The target is a DUF192 domain-containing protein from Bacteroidota.

Target sequence: MKQWLPVLVSISLLISSCVKKEEQSGRKSPGPDPSFQFKKEGSLTFYKADGQVVKSIDLEVAATEAEKAQGLMNRSWMEETQGMIFLFDQEQRQSFWMRNTIIPLDIMFISSDLKIVNIARNTQPFSDKPIPSTGPAQYVVEVVAGFSDKYGLSSGDSISFEIL

Starting minibinder: MQMNKKDLIDQIKKYAEKILNSDDDDDDDDKEILYDFINTLKTLVLIYPNESEKAKELMKFAKVFKELGMIKEYVILVLKVLENL

Computed backbone of the complex, before any changes:
């Protein structure tokens, strides 16, 4: 990597005056791309089957058909303490996929009594292959891949959640 | 993200097109596409059983069609059944 110094210099001095390249001021921004910012809309706590608290996370919520179809598509980053919950009106078998999904995920299928039905672990980014639940689910929770193994979560463990 | 009934059917059709447009069934990519076709069809039948009874019946014959070297004919038959969904 040897060539881009002149380009970087011309970009770095933007907003102060007639600098149109600075222009791209947001592009030299040091933080995450604003289009991928997490928006906390709730919280969720995981429990072992015996009721022991394991971990809490912040939630985005997918409640409408459009939100559920969008999911975490095109998100480039998510914290381990963040996730998305999908809300269904009725408990039924669900199919999910990783279409246009950059972040590797654990996908948890949750019954109406708030128990984990099954976990699809370490899902493949960009895969259009179906990921079905093994039984009826009324909620689905998506977290970063490896979360379930790190915190020892499996079928029969439970959640509680609150929508703000 | 959620994969609804239309998404499942569209994905089956995409795999079917790849199978029907392939030359011979002699490379690893062709075998993987057939596996994905069958798995996606299983998912459709599992999640929408009342709407896919004919597809469920056809799945009983997938192995026989494969053994007879009639994979493309099987795929065409599945597509015809899905047109009625």
């Amino acid at each position: 990597m040897k060539q881009w110094l002149p380009v970087l210099v011309s970009i770095s001095l933007l907003i102060s005056s007639c600098v149109k390249k600075e222009e791209q001021s947001g592009r030299k921004s040091p933080g995450p791309d604003p289009s991928f910012q997490f928006k906390k809309e709730g919280s969720l706590t995981f429990y072992k089957a015996d009721g022991q608290v394991v971990k809490s996370i912040d939630l985005e919520v997918a409640a409408t058909e459009a939100e559920k179809a969008q999911g975490l598509m095109n998100r480039s980053w998510m914290e381990e303490t963040q996730g998305m919950i999908f809300l269904f009106d009725q408990e039924q078998r669900q199919s999910f996929w990783m279409r246009n999904t950059i972040i590797p995920l654990d996908i948890m299928f949750i019954s109406s009594d708030l128990k984990i039905v099954n976990i699809a672990r370490n899902t493949q980014p960009f895969s259009d292959k179906p990921i079905p639940s093994t039984g009826p689910a009324q909620y689905v929770v998506e977290v970063v891949a490896g979360f379930s193994d790190k915190y020892g979560l499996s079928s029969g463990d439970s959640i509680s959640f609150e929508i703000l | 993200m959620q994969m609804n009934k239309k998404d499942l059917i569209d994905q089956i059709k995409k795999y079917a097109e790849k199978i029907l447009n392939s030359d011979d069934d002699d490379d690893d990519d062709d075998k993987e596409i057939l596996y994905d076709f069958i798995n996606t069809l299983k998912t459709l039948v599992l999640i929408y059983p009342n709407e896919s009874e004919k597809a469920k019946e056809l799945m009983k014959f997938a192995k026989v069609f494969k053994e007879l070297g009639m994979i493309k004919e099987y795929v065409i038959l599945v597509l015809k059944v899905l047109e009625n969904l």

Every structure here is computed, and the effect of each swap is inferred from those predictions rather than measured.

We begin with Q11L, in the binder's first helix, where the glutamine makes a hydrogen bond to the target's R99. In the Q11L variant, the binder's predicted hold on the target is essentially unchanged. Leucine cannot make that bond and settles against the target's D128 and P130 instead. Either the bond is worth little or the new contacts make up for it. We keep the starting design as the current lead.

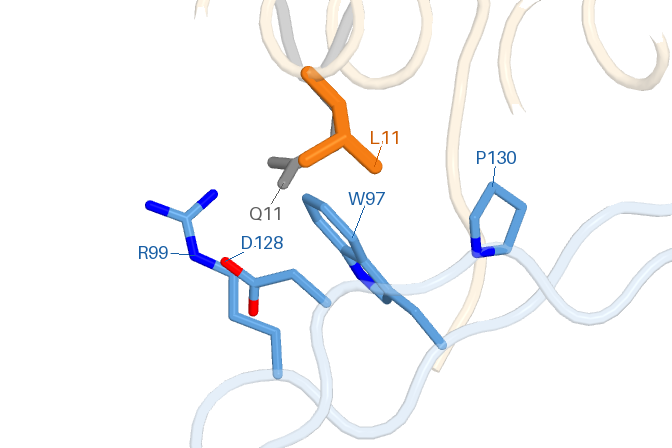
The Q11L swap, with the old side chain in gray, the new one in orange, and target residues W97, R99, D128 and P130 in blue. The close-ups each come from a single predicted structure, whose polar contacts are dashed; the description keeps to bonds found in a majority of the models.

Trial 2 is M3I, in the binder's N-terminal loop. The methionine lies against the target's S95, F96, W97 and P130, and its backbone hydrogen-bonds to that of S95. If the binder is given M3I, it will likely bind the target far worse. Isoleucine keeps all of those partners, and the one contact lost is between binder I47 and target Q94, which hardly explains so large a drop. Perhaps a side chain that branches right beside the backbone fits poorly where slender, flexible methionine lies comfortably.

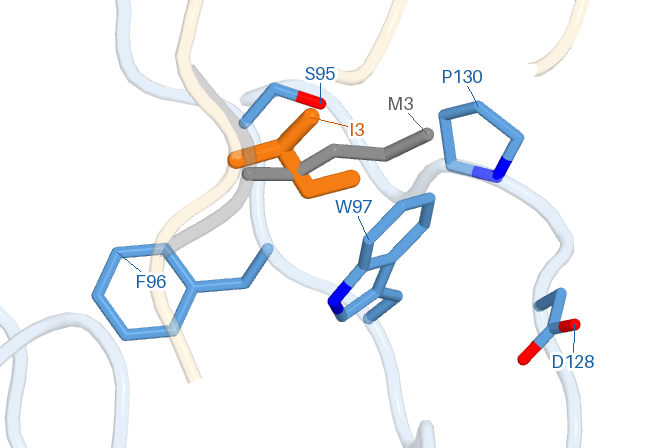
M3I, shown with target residues S95, F96, W97 and P130.

In the second helix we try D36P. This aspartate rests against the target's K129 and forms a salt bridge with it. As far as binding the target goes, D36P is predicted to be detrimental. Proline still touches K129 but has no charge to offer, and the salt bridge from binder E32 to the same lysine disappears too. Proline also lacks the backbone NH that a helix relies on, so the cost could come from lost charge pairing, a strained helix, or both.

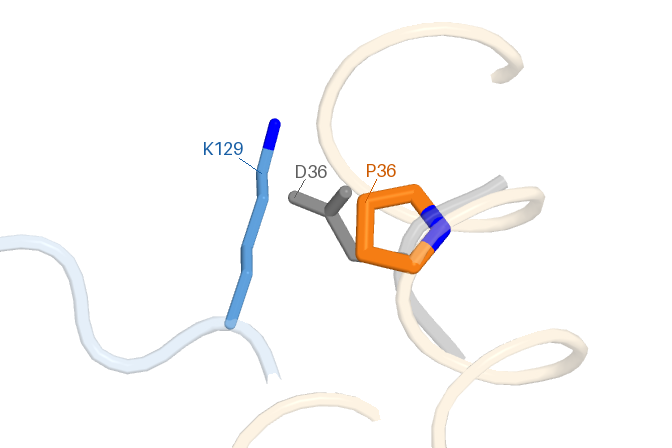
The D36P swap beside the target's K129.

Back in the N-terminal loop, we have Q2N. The binder's glutamine touches target residues K68, F88 and F96, and shares a backbone hydrogen bond with K68. What Q2N produces in the prediction is more or less unaltered binding. The shorter asparagine keeps the same partners, although the binder shifts on the target and its Q11 lets go of R99. The glutamine's exact reach does not appear to matter much.

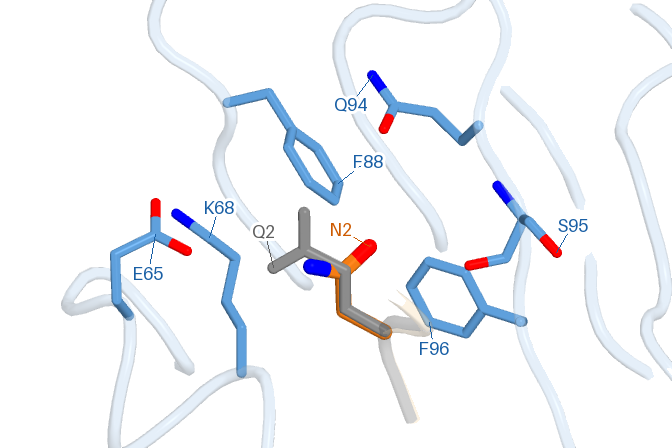
Q2N, with the old binder laid onto the new pose and target residues K68, F88 and F96 among those drawn.

Trial 5 is T40V, at a threonine in the binder's second helix that sits against the target's P130. In this variant, the modelled hold on the target is weaker. Valine, nearly the same shape with a methyl in place of the hydroxyl, still meets P130. Elsewhere on the binder, Q11 trades R99 for the backbone of target D128, and E32 loses its salt bridge to K129. The hydroxyl may help the helix sit properly, but the contacts give no clear cause.

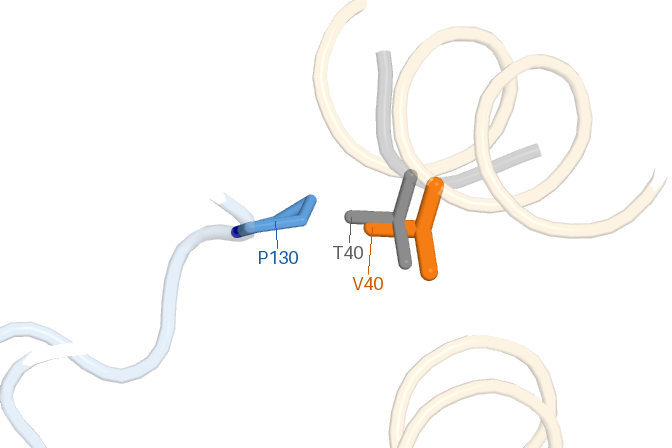
T40V next to the target's P130.

Now we return to the binder's Q11, with its hydrogen bond to target R99, and make Q11R. Given this swap, the binder will likely bind the target no differently. The arginine forms a salt bridge with the target's D128, and binder Q2 picks up a hydrogen bond to the backbone of W97. Since glutamine, leucine and arginine all fare alike, position 11 seems to contribute little through any particular partner.

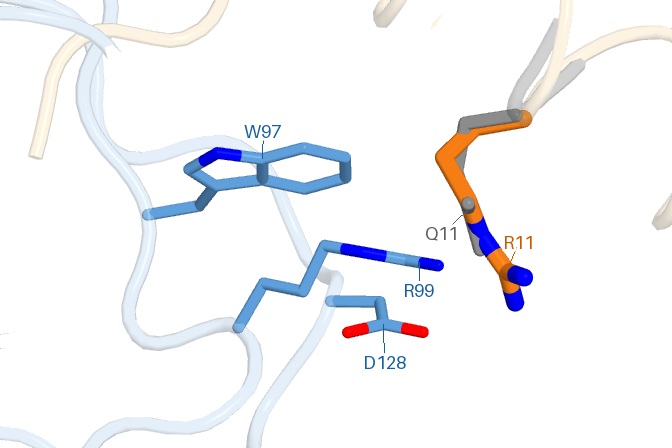
Q11R, drawn with the target's W97, R99 and D128.

Trial 7 is Q2Y, again replacing the binder glutamine that lies among the target's K68, F88 and F96. For binding the target, Q2Y is computed to be beneficial. Tyrosine has the same neighbors and the same backbone bond to K68, so the gain probably comes from how well it fills the space. An aromatic ring can offer two phenylalanines and the long stem of a lysine a broad surface that neither glutamine nor asparagine has. The Q2Y variant becomes the current lead.

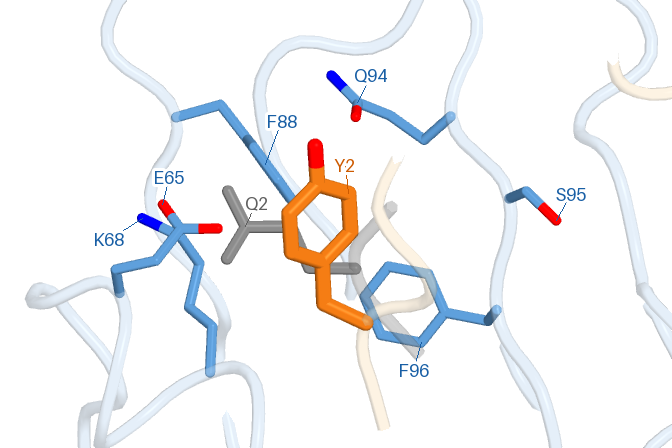
Q2Y among target residues including K68, F88 and F96.

On that background we try K66P, in the binder's third helix, where the lysine has no lasting contact with the target. What K66P is expected to produce is about the same binding. The proline makes no regular contact either, which probably explains the indifference. A proline could still harm the helix, so this says little about the binder's own stability. We leave it out.

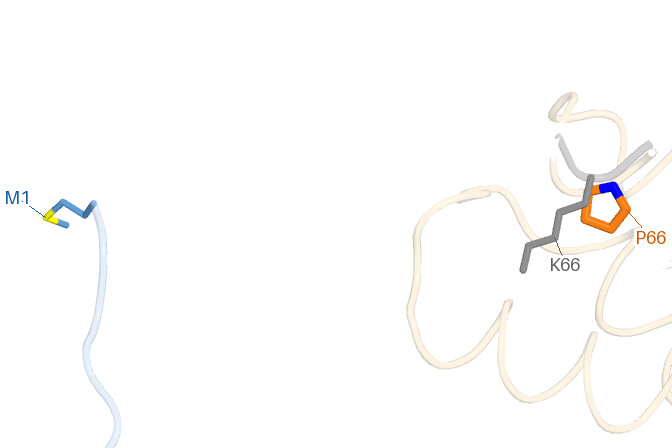
The binder's K66P swap, shown with the target's M1.

Next is L46M, in the binder's second helix, where the leucine leans on the target's R93. In the L46M variant, the predicted hold matches that of the current lead. Methionine keeps R93 and also reaches the target's P132, while binder L8 loses a contact that it makes with P130 in the current lead. Extra reach at this spot seems to buy nothing overall, and the leucine stays.

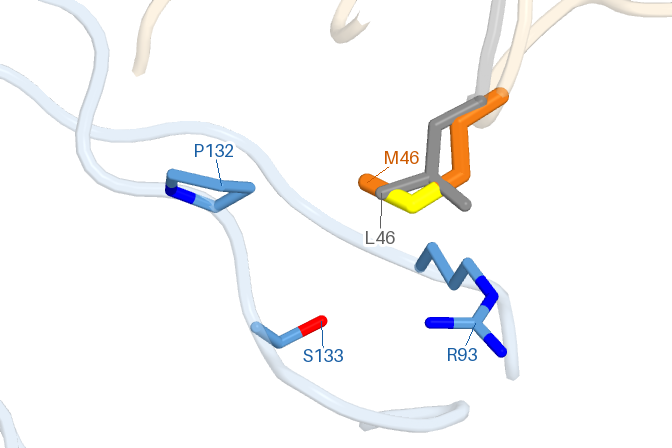
L46M with target residues R93, P132 and S133.

Trial 10 is M1G, at the very tip of the binder. The methionine touches the target's A69, Q70, M73, W97 and R99, while its backbone hydrogen-bonds to the backbone of W97 and to E142. If the binder is given M1G, it will likely bind the target better. Glycine gives up all of that side-chain contact and keeps the hydrogen bonds. A plausible reading is that the backbone does the useful work, and sits more easily with no bulky side chain to accommodate. Touching more of the target need not mean fitting it better. M1G joins Q2Y in the current lead.

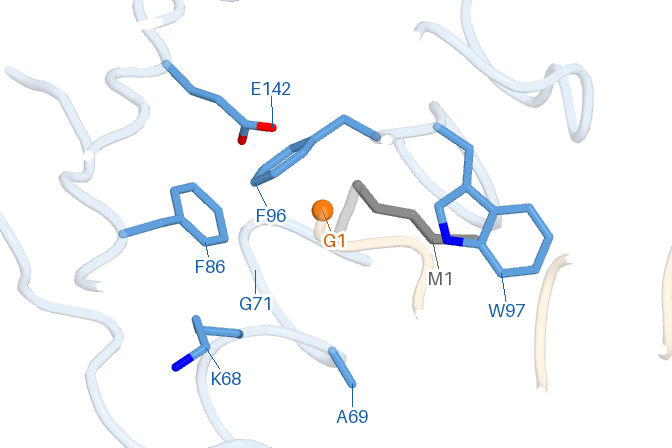
M1G, with target residues including A69, G71, W97 and E142.

Then comes I47V, in the binder's second helix, where the isoleucine covers the target's R93, Q94 and S95. As far as predicted binding goes, I47V is neutral. Valine, one carbon smaller, stays against R93 and Q94 but no longer reaches S95. That contact looks dispensable, though trimming it brings no advantage, so we keep isoleucine.

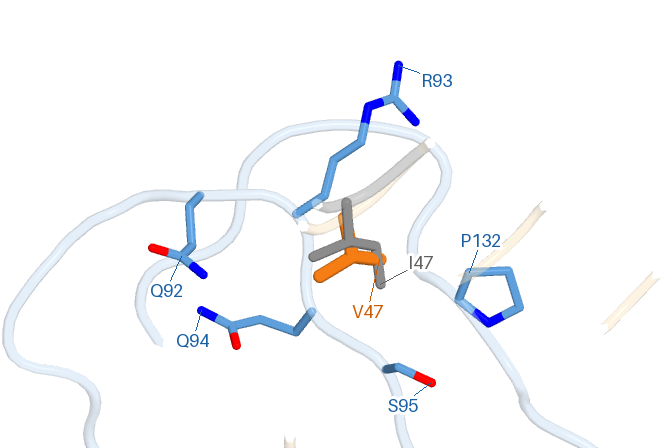
I47V alongside the target's R93, Q94 and S95.

One turn earlier in that helix we make T43V. In the current lead, this threonine touches the target's P130 and P132. What T43V produces in the model is practically unaltered binding. Valine meets both prolines just as threonine does, suggesting that shape matters more here than the hydroxyl. The same substitution was unfavorable at binder position 40, so neighboring threonines need not follow the same rule. The current lead stands.

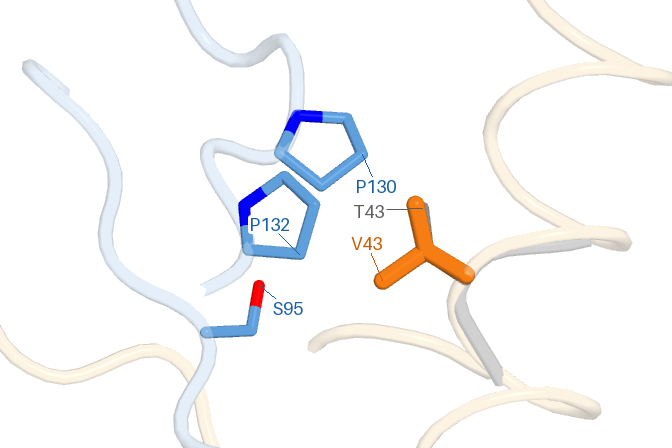
T43V with the target's S95, P130 and P132.

Trial 13 is N39F, also in the binder's second helix, where the asparagine only grazes the target's P130. In the N39F variant, the computed hold on the target is about the same. Phenylalanine lies against both P130 and P132, and aromatic rings often pair well with prolines. Here the added contact brings no evident gain, perhaps because it sits at the rim of the interface, and we do not carry it forward.

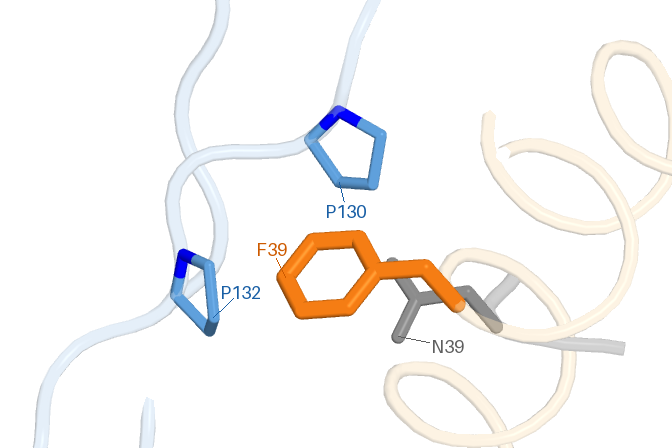
N39F near target prolines P130 and P132.

We move to the binder's third helix for A62Y, replacing an alanine that has no consistent partner on the target. Given A62Y, the binder will likely bind the target no differently. The much larger tyrosine finds no consistent partner either. As with position 66, this part of the binder appears to lie outside the interface.

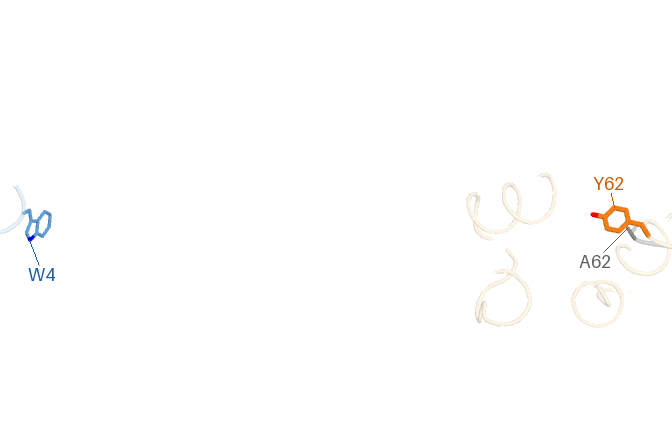
The binder's A62Y swap, shown with the target's W4.

Trial 15 is L8K, in the binder's first helix, where the leucine rests on the target's P130. For binding the target, L8K is predicted to be severely detrimental. The binder can no longer be placed on the target with confidence, so we have no new contacts to read. Lysine may be bringing a charge into a hydrophobic spot, disturbing the interface or the packing of the binder's own helices. The L46M variant lost the L8 contact with P130 at no overall cost, which suggests that more than this contact is at stake.

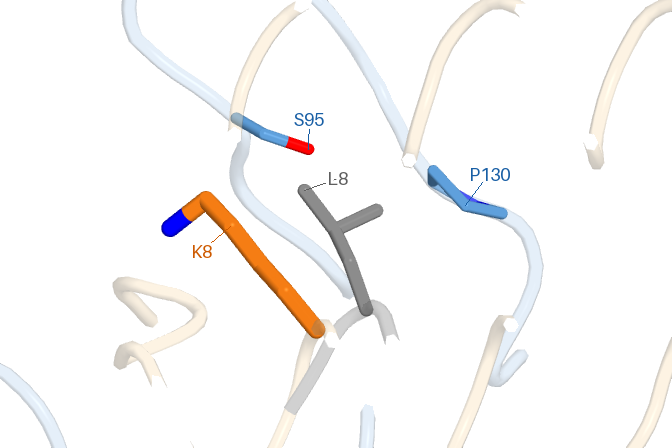
L8K with target residues S95 and P130.

We revisit the binder's L46, which lies against target R93, with L46E. What this swap is expected to produce is much the same binding. Glutamate replaces the nonpolar contact with a salt bridge to that arginine. An arginine offers both a hydrocarbon stem and a charged tip, which may be why leucine, methionine and glutamate serve about equally well. The current lead keeps its leucine.

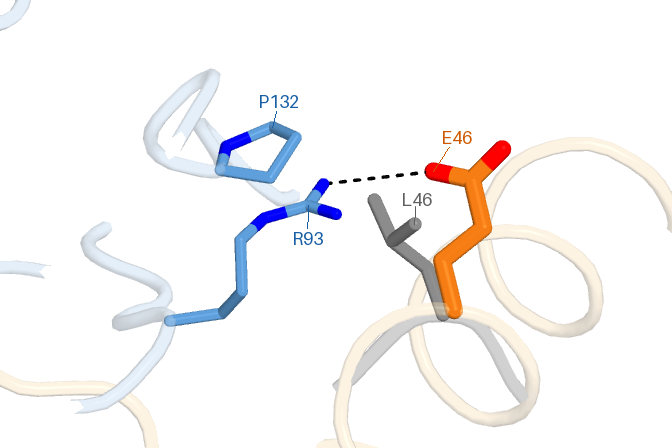
L46E beside the target's R93 and P132.

Trial 17 is E32F, in the binder's second helix, where the glutamate forms a salt bridge with the target's K129. In the E32F variant, the predicted hold is essentially unchanged. The salt bridge is gone, and phenylalanine finds nothing lasting to replace it. This charge pair therefore looks expendable, and its loss alone is unlikely to explain the setbacks with D36P and T40V. We do not adopt the swap.

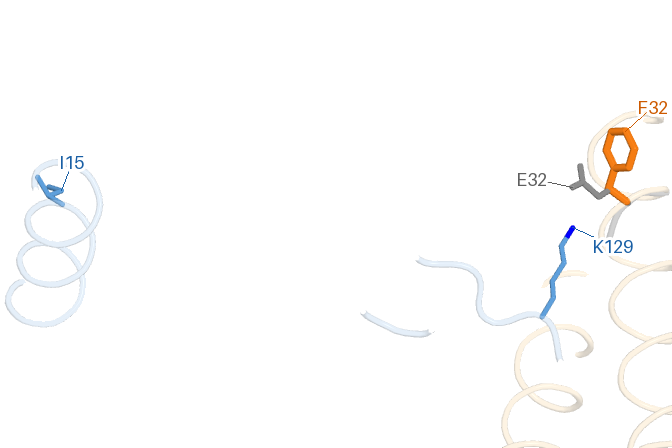
E32F, drawn with the target's I15 and K129.

The best design overall is Q2Y+M1G, with a confidently modelled interface and far better predicted binding than the starting design.

Its sequence: GYMNKKDLIDQIKKYAEKILNSDDDDDDDDKEILYDFINTLKTLVLIYPNESEKAKELMKFAKVFKELGMIKEYVILVLKVLENL

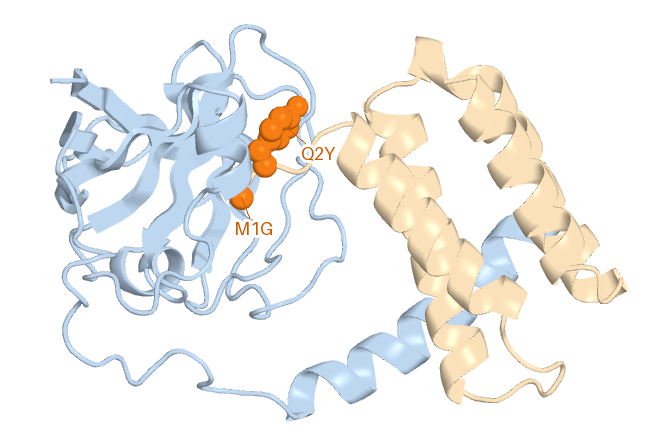
The whole final complex, with the target in pale blue, the binder in pale orange, and the side chains that differ from the start as orange spheres.

So what does this target want? The predictions favor a binder whose first three residues make backbone hydrogen bonds to the target's W97, E142, K68 and S95, and both improvements come in that short stretch. They favor glycine at position 1, an aromatic tyrosine at position 2 against the target's K68, F88 and F96, and unbranched methionine at position 3 against F96, W97 and P130.

On the binder's helices, they favor keeping hydrophobic L8 and the threonine at position 40 beside the target's P130, and D36 paired with K129. Binder positions 11, 32, 39, 43, 46 and 47 tolerate the swaps tried, with no predicted reward for new salt bridges or added contact, and positions 62 and 66 seem to have no part in the interface. Above all, the predictions argue against isoleucine at position 3 and lysine at position 8, followed by proline at 36 and valine at 40.